Substitutions in a minibinder against a colicin immunity protein

The target was a colicin immunity protein from Enterobacterales, or possibly one domain of it. The site was a largely helical surface with adjoining loops, and the binder was a 93-residue miniprotein that faced it with its beta strands. All structures here were computed, and each outcome reflects how a predicted interface was rated rather than a measurement.

Target sequence: MSIYLKDYIDSFIEKKITADEFADSYMSKWKCERDGNLLEKDEDHLSELLSSTFCLADMYNPDDDREEYELNEDQLRDGINKLVLDYLTKK

Starting binder sequence: GRIYDMLFERGPNRILVRINVTDGRLFVNAFAKVDGKYTEESYDTEVKSEEELKEAIKEAIELAYEFAEEELGEDPDEEAEAAALLEEEEEED

Predicted structure:
């Protein structure tokens, strides 16, 4: 169970950490947990939340040169918050 | 149902392929960030037996490698291989 990734997402949603801290660190943690075969043990809905969050984190760009698909901090937090709400309501 | 993830990377470009098995169906989603464009593609198929599931997963993995080679070029870097379900079935009872 990838409880640490979920806790890390919650910390970002709660504004305890910034998008600059969150995005790269989350992606690194996700890869570490996959390499340790922890992700494959998660429930379907949790696993979907975690991998979808990886994709949003990868689209984060703090600078003004963002491409159309890229996200600023508020957009990243809003997108992840939506994913968390979807996760909480699908069970 | 279990989730399997494959991440293919080449420089700034990447593809994440997610395989999910739920209610007798296998779902495959590909999320691609390539050359400043983000795309999503998906398909699903019915699996009625453990044998059909194993073959569907094998095909999904093969298609993921083909898609990654097409989008990222030959021999993209892969962070992890093999779906967990296939690994469990190949190891030991």
């Amino acid at each position: 169970m990838s409880i640490y990734l979920k806790d890390y997402i919650d910390s970002f949603i709660e504004k305890k950490i910034t998008a600059d801290e969150f995005a790269d660190s989350y992606m690194s943690k996700w890869k570490c947990e996959r390499d340790g075969n922890l992700l494959e043990k998660d429930e379907d809905h949790l696993s979907e939340l975690l991998s979808s969050t990886f994709c949003l984190a990868d689209m984060y760009n703090p600078d003004d040169d963002r491409e159309e698909y890229e996200l600023n901090e508020d957009q990243l937090r809003d997108g992840i918050n939506k994913l968390v709400l979807d996760y909480l309501t699908k069970k | 149902g279990r989730i399997y993830d494959m991440l293919f990377e080449r420089g700034p470009n990447r593809i994440l392929v997610r395989i999910n098995v739920t209610d007798g169906r296998l779902f495959v989603n590909a999320f691609a960030k390539v050359d400043g464009k983000y795309t999503e593609e998906s398909y699903d198929t019915e699996v009625k037996s453990e044998e059909e599931l194993k073959e569907a997963i094998k095909e999904a993995i093969e298609l993921a490698y083909e898609f990654a080679e097409e989008e990222l070029g030959e021999d993209p870097d892969e962070e992890a291989e093999a779906a967990a379900l296939l690994e469990e079935e190949e190891e030991e009872d």

In the starting model, binder Leu7 and Leu16 lay against target Phe54, with Leu16 also reaching target Trp30. Binder Arg14 and Lys33 paired with target Asp58, and binder Glu9 with target Lys31. Each mutant was made from the best design so far and compared with it, and all substitutions were in the binder.

The first mutant, p.Lys37Gly, gave a predicted gain and was carried forward. This fourth-strand position only grazed target Tyr69, whether as lysine or glycine. Binder Leu16 picked up a contact with target Cys55, so the sheet may have settled differently, but the contacts at position 37 did not explain the gain.

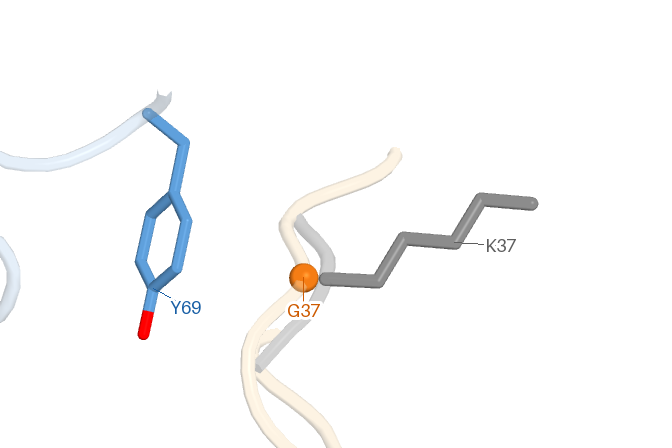
The p.Lys37Gly substitution near target Tyr69, with the old side chain in gray, the new one in orange and the target in blue. Only one of the repeated predictions is pictured each time, with dashes for its possible hydrogen bonds; a bond that most other predictions lack is treated as absent in the text.

With p.Phe31Tyr, p.Glu40Leu and p.Glu91Ala, the modelled interaction became much weaker. Binder Phe31, in the third strand, had rested on target Cys55, while binder Glu40 and Glu91 had no consistent partner on the target. The mutant could not be placed reliably, which left the cause open.

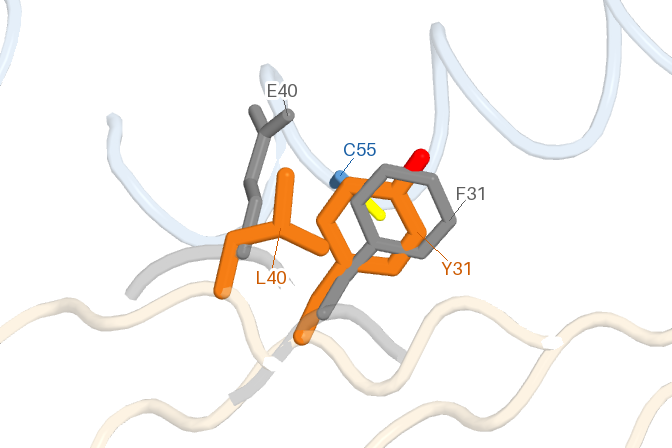
The p.Phe31Tyr and p.Glu40Leu substitutions, with target Cys55.

On its own, p.Asp5Phe made no appreciable difference in silico and was not kept. The first-strand aspartate had touched target Trp30, and the ring extended this to target Arg34, Leu39 and Ser51, while binder Tyr38 reached target Cys55. However, binder Leu16 left that cysteine, and binder Arg18 lost its salt bridge to target Glu48 and its hydrogen bond to target Ser52. These changes may have cancelled out.

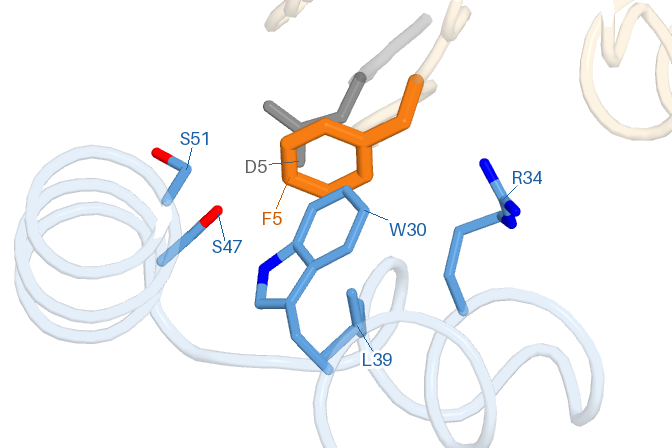
The p.Asp5Phe substitution among target Trp30, Arg34, Leu39 and Ser51.

Combining p.Asp5Phe with p.Val34Ala and p.Glu79Asp left the prediction about level, and the mutant was set aside. The ring packed as before, with the same losses at binder Leu16 and Arg18. Binder position 34 made no lasting target contact, and the shorter acid at loop position 79 preserved a salt bridge to target Arg34.

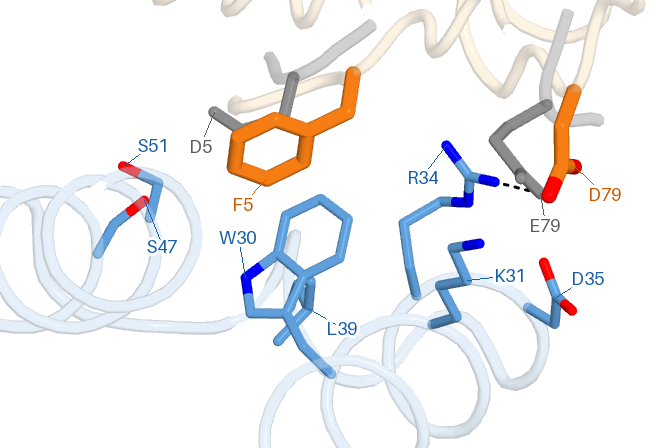
The p.Asp5Phe and p.Glu79Asp substitutions, with target Trp30, Arg34, Asp35 and Leu39.

The substitution p.Arg18Asn produced a large predicted loss. From the second strand, the arginine had paired with target Glu48 and hydrogen-bonded to target Ser51 and Ser52. No dependable binding mode emerged with asparagine, which lacks the charge and was probably too short to reach these partners.

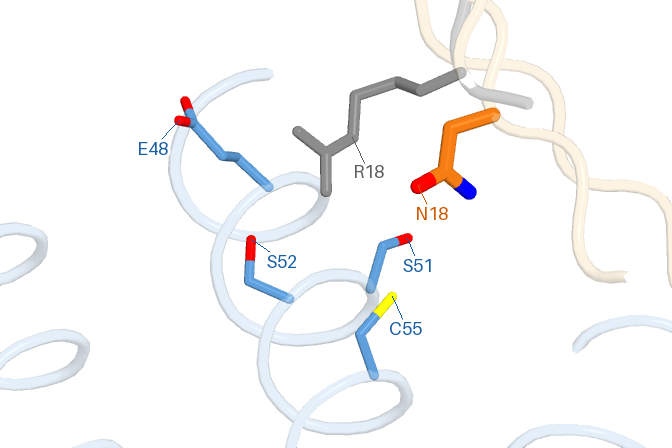
The p.Arg18Asn substitution near target Glu48, Ser51 and Ser52.

A mutant carrying p.Asp5Trp, p.Arg14Glu and p.Arg18Tyr underperformed badly in silico, and its position on the target was uncertain. It gave up binder Arg18, put a bulky ring by target Trp30, and placed an acid where binder Arg14 had paired with target Asp58. Charge repulsion was plausible, although losing Arg18 might have been enough.

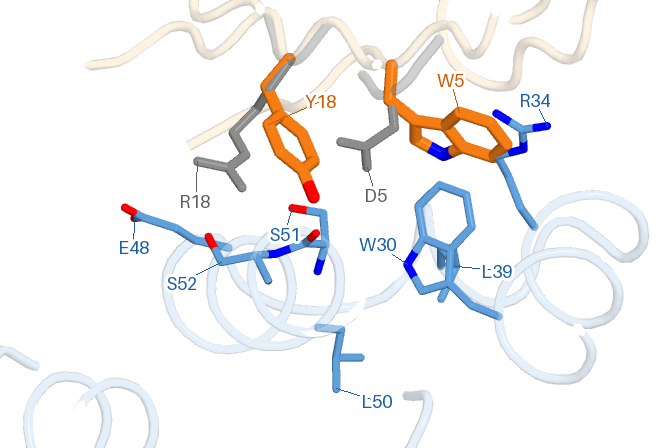
The p.Arg18Tyr and p.Asp5Trp substitutions overlaid on the earlier design's pose, with target Trp30, Glu48 and Ser51.

With p.Ile3Asn, p.Asp5Phe and p.Phe31Tyr, the modelled interaction got stronger, and this became the best design so far. Binder Ile3, in the first strand, had only skimmed target Asp44, Ser47 and Glu48. Asn3 paired backbone to backbone with target Glu40 and also hydrogen-bonded to the main chain of target Glu40 and Asp42 and to target Ser47. An amide can both donate and accept hydrogen bonds, which suits an exposed loop.

Binder Phe5 now lay against target Trp30 and Leu39, and binder Tyr31 kept the contact with target Cys55. Binder Arg18 exchanged its bonds to target Glu48 and Ser51 for hydrogen bonds to target Ser47 and the Asp44 backbone. The new grip on the loop was an attractive explanation, but no mutant isolated the asparagine's share.

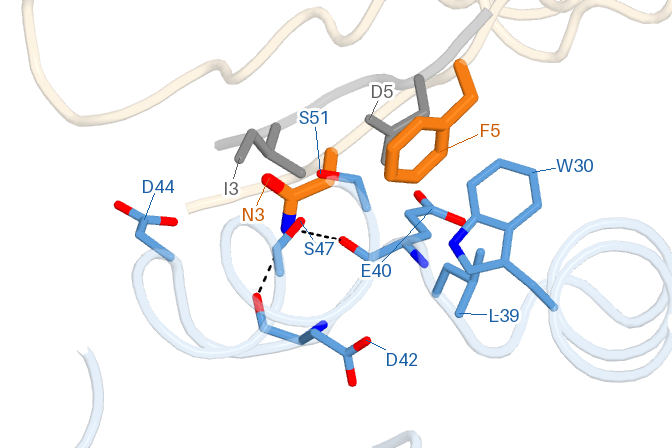
The p.Ile3Asn and p.Asp5Phe substitutions, with target Trp30, Leu39, Glu40, Asp42 and Ser47.

The predicted effect of p.Asn3Ile, p.Phe5Asp and p.Glu79Asp was strongly negative, and no trustworthy complex resulted. The two reversions removed the amide that held the target loop and the ring against target Trp30 and Leu39. Since binder Asp79 had been tolerated earlier, they were the likelier cause.

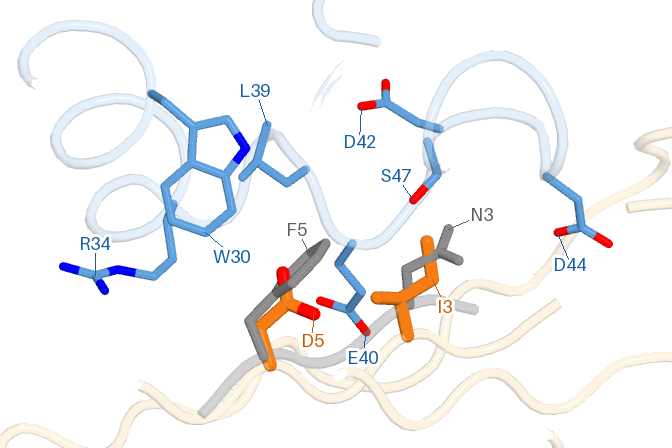
The p.Asn3Ile and p.Phe5Asp substitutions overlaid on the earlier design's pose, with target Trp30, Leu39, Glu40 and Ser47.

Together, p.Arg2Glu, p.Phe5Leu and p.Arg18Gln greatly weakened the modelled interaction. Binder Arg2 had formed a salt bridge with target Glu40, which a glutamate could not reproduce, and the binder also lost its Phe5 ring and Arg18 charge. With no credible placement of the mutant, these effects could not be separated.

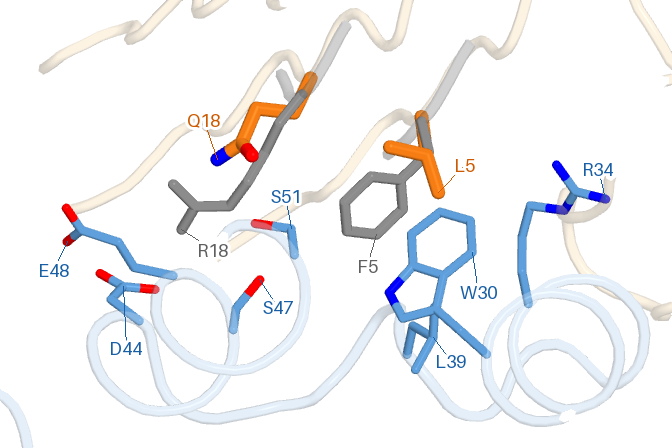
The p.Phe5Leu and p.Arg18Gln substitutions overlaid on the earlier design's pose, with target Trp30, Leu39, Asp44 and Ser47.

For p.Phe5Asn alone, the result was a predicted loss. The asparagine still touched target Trp30, reached target Arg34 and hydrogen-bonded to target Ser51, but it let go of target Leu39. Nearby, binder Asn3 lost its hydrogen bonds to the target Glu40 backbone. The ring may therefore have helped seat Asn3 against the loop, which would fit its lack of benefit while position 3 was isoleucine.

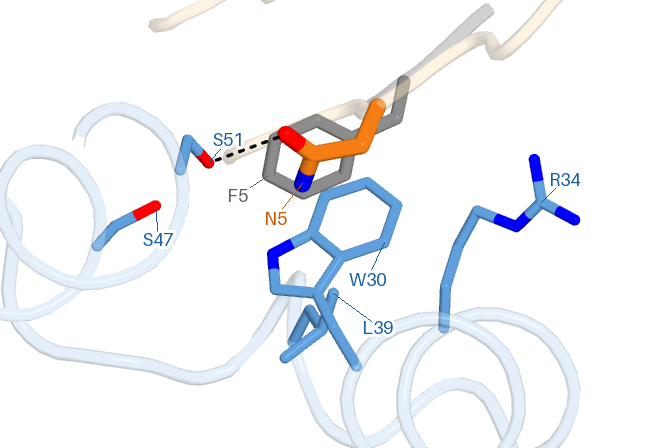
The p.Phe5Asn substitution among target Trp30, Arg34, Leu39 and Ser51.

The mutant with p.Gly1Lys, p.Arg14Phe and p.Tyr38Ser underperformed by a wide margin in silico and had no well-defined docking. Binder Gly1 had brushed the acidic stretch around target Asp42, binder Arg14 had lain on target Phe54 while pairing with Asp58, and binder Tyr38 had covered target Met59 and Tyr69. Losing either the salt bridge or that cover could have contributed.

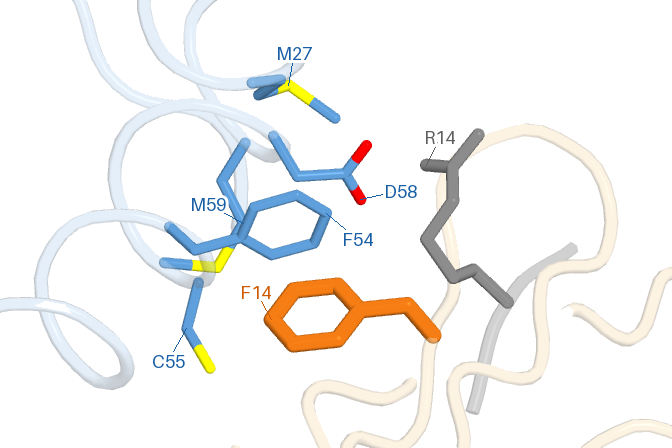
The p.Arg14Phe substitution near target Met27, Phe54 and Asp58.

Introducing p.Asn3Asp, p.Glu9Gln and p.Tyr38Met brought a large predicted loss. Binder Asp3 kept the hydrogen bond to target Ser47 but lost those to the loop backbone and put its charge close to target Asp44. Binder Arg18 also released target Asp44 and Ser47. Binder Gln9 gave up the salt bridge to target Lys31, whereas binder Met38 still met target Met59 and Tyr69. The two changes in charge thus looked more suspect than the methionine.

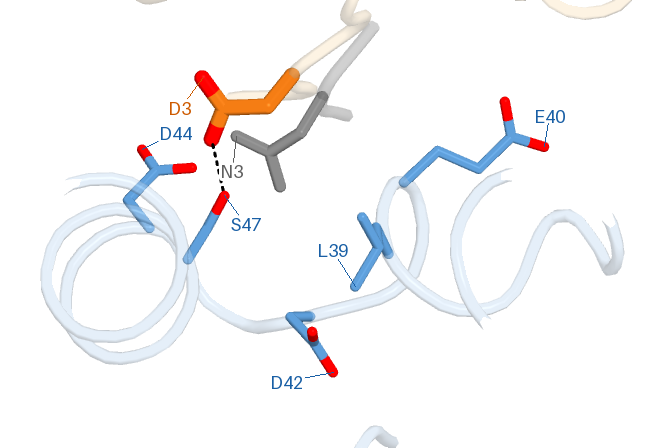
The p.Asn3Asp substitution beside target Glu40, Asp42, Asp44 and Ser47.

For p.Arg18Tyr, p.Lys33Tyr and p.Gly36Ile, the predicted effect was sharply negative, leaving the complex unresolved. Binder Lys33, in the third strand, had engaged both the side chain and the backbone of target Asp58, while binder Gly36 had scarcely reached target Tyr69. Replacing two basic interface residues with rings probably mattered most.

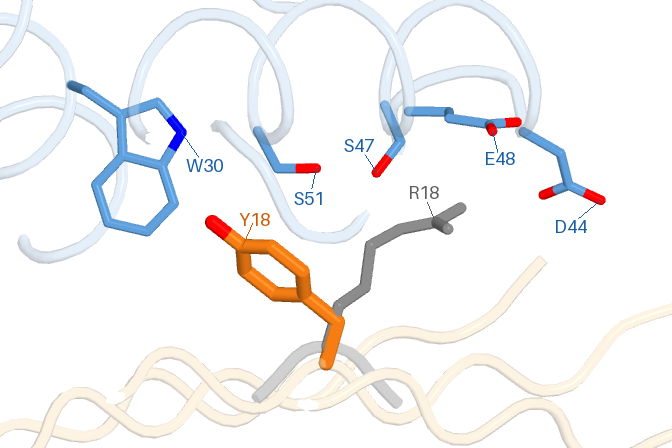
The p.Arg18Tyr substitution overlaid on the earlier design's pose, with target Asp44, Ser47 and Glu48.

After p.Gly1Lys, p.Arg14His and p.Arg18Thr, the modelled interaction was far weaker, and new contacts could not be assigned. Neither histidine nor threonine offers arginine's reach or dependable charge, so the links to target Asp58 and to target Asp44 and Ser47 presumably suffered.

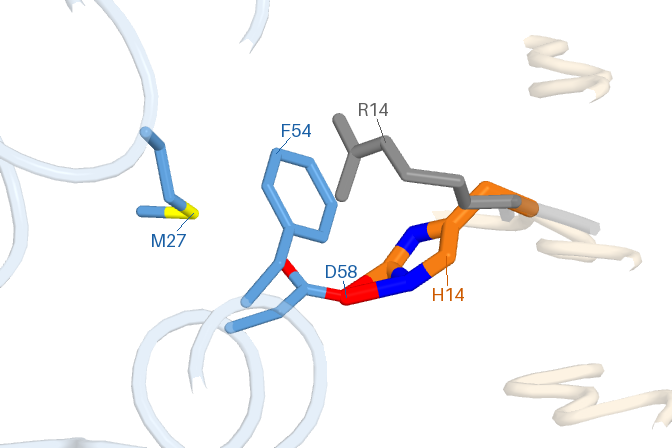
The p.Arg14His substitution near target Met27, Phe54 and Asp58.

The loop substitution p.Glu81Gln was essentially neutral in silico and was not retained. The glutamate had no regular target contact, whereas the glutamine leaned on target Arg34. Binder Tyr38 also reached target Cys55, but binder Glu88 came near the like charge of target Glu40.

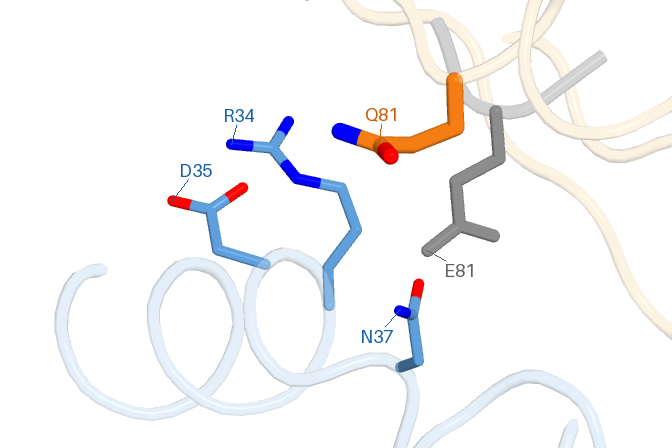
The p.Glu81Gln substitution, with target Arg34, Asp35 and Asn37.

By itself, p.Lys33Met caused a large predicted loss, and the binder no longer had a convincing position. Methionine approximates lysine's shape but has no ammonium group. This suggested that the salt bridge and backbone hydrogen bond to target Asp58 mattered more than the lysine's packing against target Tyr69.

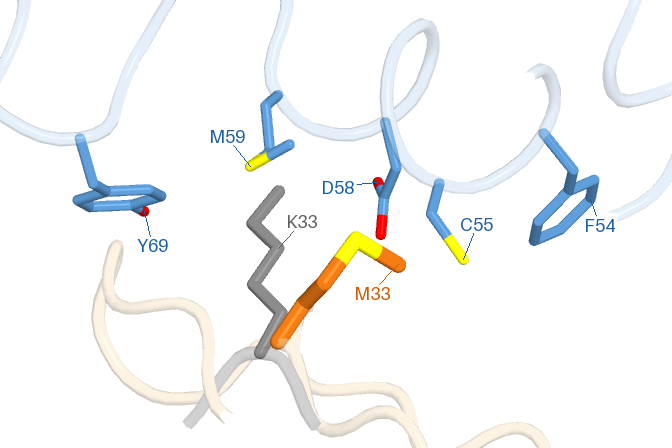
The p.Lys33Met substitution overlaid on the earlier design's pose, with target Asp58 and Tyr69.

With p.Thr22Ser, the modelled interaction stayed much the same, and threonine remained in the design. Both residues hydrogen-bonded from the second strand to target Asp44, so the methyl group appeared dispensable.

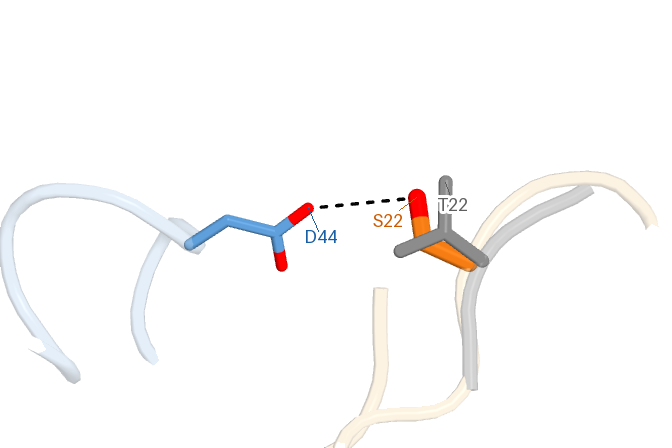
The p.Thr22Ser substitution beside target Asp44.

The combination of p.Asn3Ser, p.Leu7Phe and p.Arg18Asp underperformed severely in silico, without a reliable arrangement of the chains. It shortened the side chain holding the target loop, enlarged one resting on target Phe54, and put an acid where binder Arg18 had faced target Asp44 and Glu48. Any of these could have hurt.

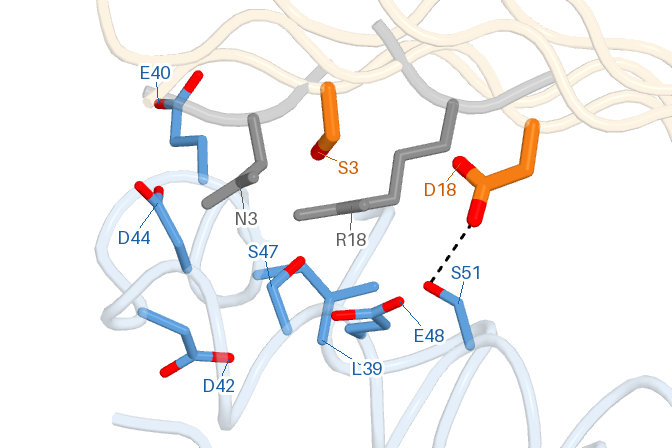
The p.Asn3Ser and p.Arg18Asp substitutions, with target Glu40, Asp44, Ser47 and Glu48.

A mutant carrying p.Arg2Met, p.Tyr38Val and p.Glu81Gln outperformed the best design so far in silico and replaced it. Binder Met2 gave up the salt bridge to target Glu40 but lay along both that residue and target Lys41. Binder Val38 kept the contacts with target Met59 and Tyr69 despite its smaller size, and binder Gln81 had no stable partner. Because p.Glu81Gln alone had been neutral, the gain more likely involved position 2 or 38, though neither was isolated.

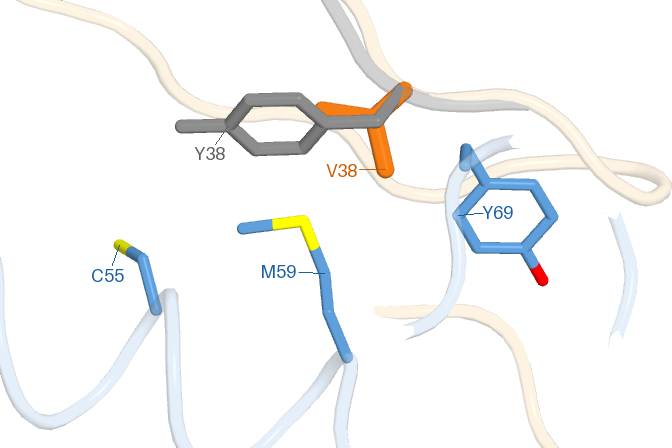
The p.Tyr38Val substitution near target Cys55, Met59 and Tyr69.

That mutant was the best design overall, with a large predicted gain over the start. It carried p.Arg2Met, p.Ile3Asn, p.Asp5Phe, p.Phe31Tyr, p.Lys37Gly, p.Tyr38Val and p.Glu81Gln.

Final binder sequence: GMNYFMLFERGPNRILVRINVTDGRLFVNAYAKVDGGVTEESYDTEVKSEEELKEAIKEAIELAYEFAEEELGEDPDEEAQAAALLEEEEEED

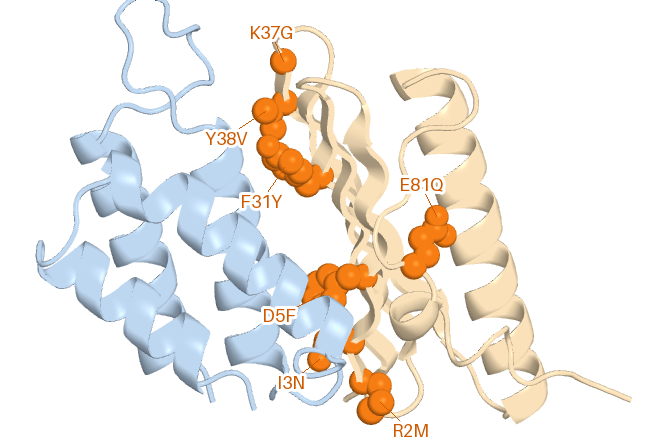
The whole final complex, with the target in pale blue, the binder in pale orange and the side chains that differ from the start as orange spheres.

The predictions favored a sheet with a hydrophobic center and polar anchors on either side. In the center, binder Phe5, Leu7 and Leu16 covered target Trp30, Leu39 and Phe54. On one side, the neutral amide of binder Asn3 held the target loop backbone, and binder Arg18 reached target Asp44 and Ser47, with either small hydroxyl side chain serving at binder position 22. On the other, binder Lys33, Arg14 and Tyr31 converged on target Asp58, while binder Glu9 paired with target Lys31. At the edges, the favored binder had nonpolar side chains at positions 2 and 38 and glycine at 37.

Single substitutions argued most clearly for keeping long, basic side chains at binder positions 18 and 33, and for the ring at position 5 once Asn3 was present. Less directly, since the evidence came from combined substitutions, the predictions favored keeping binder Arg14 and Glu9 and avoiding acids at binder positions 2, 3, 14 and 18, all of which faced acidic parts of the target.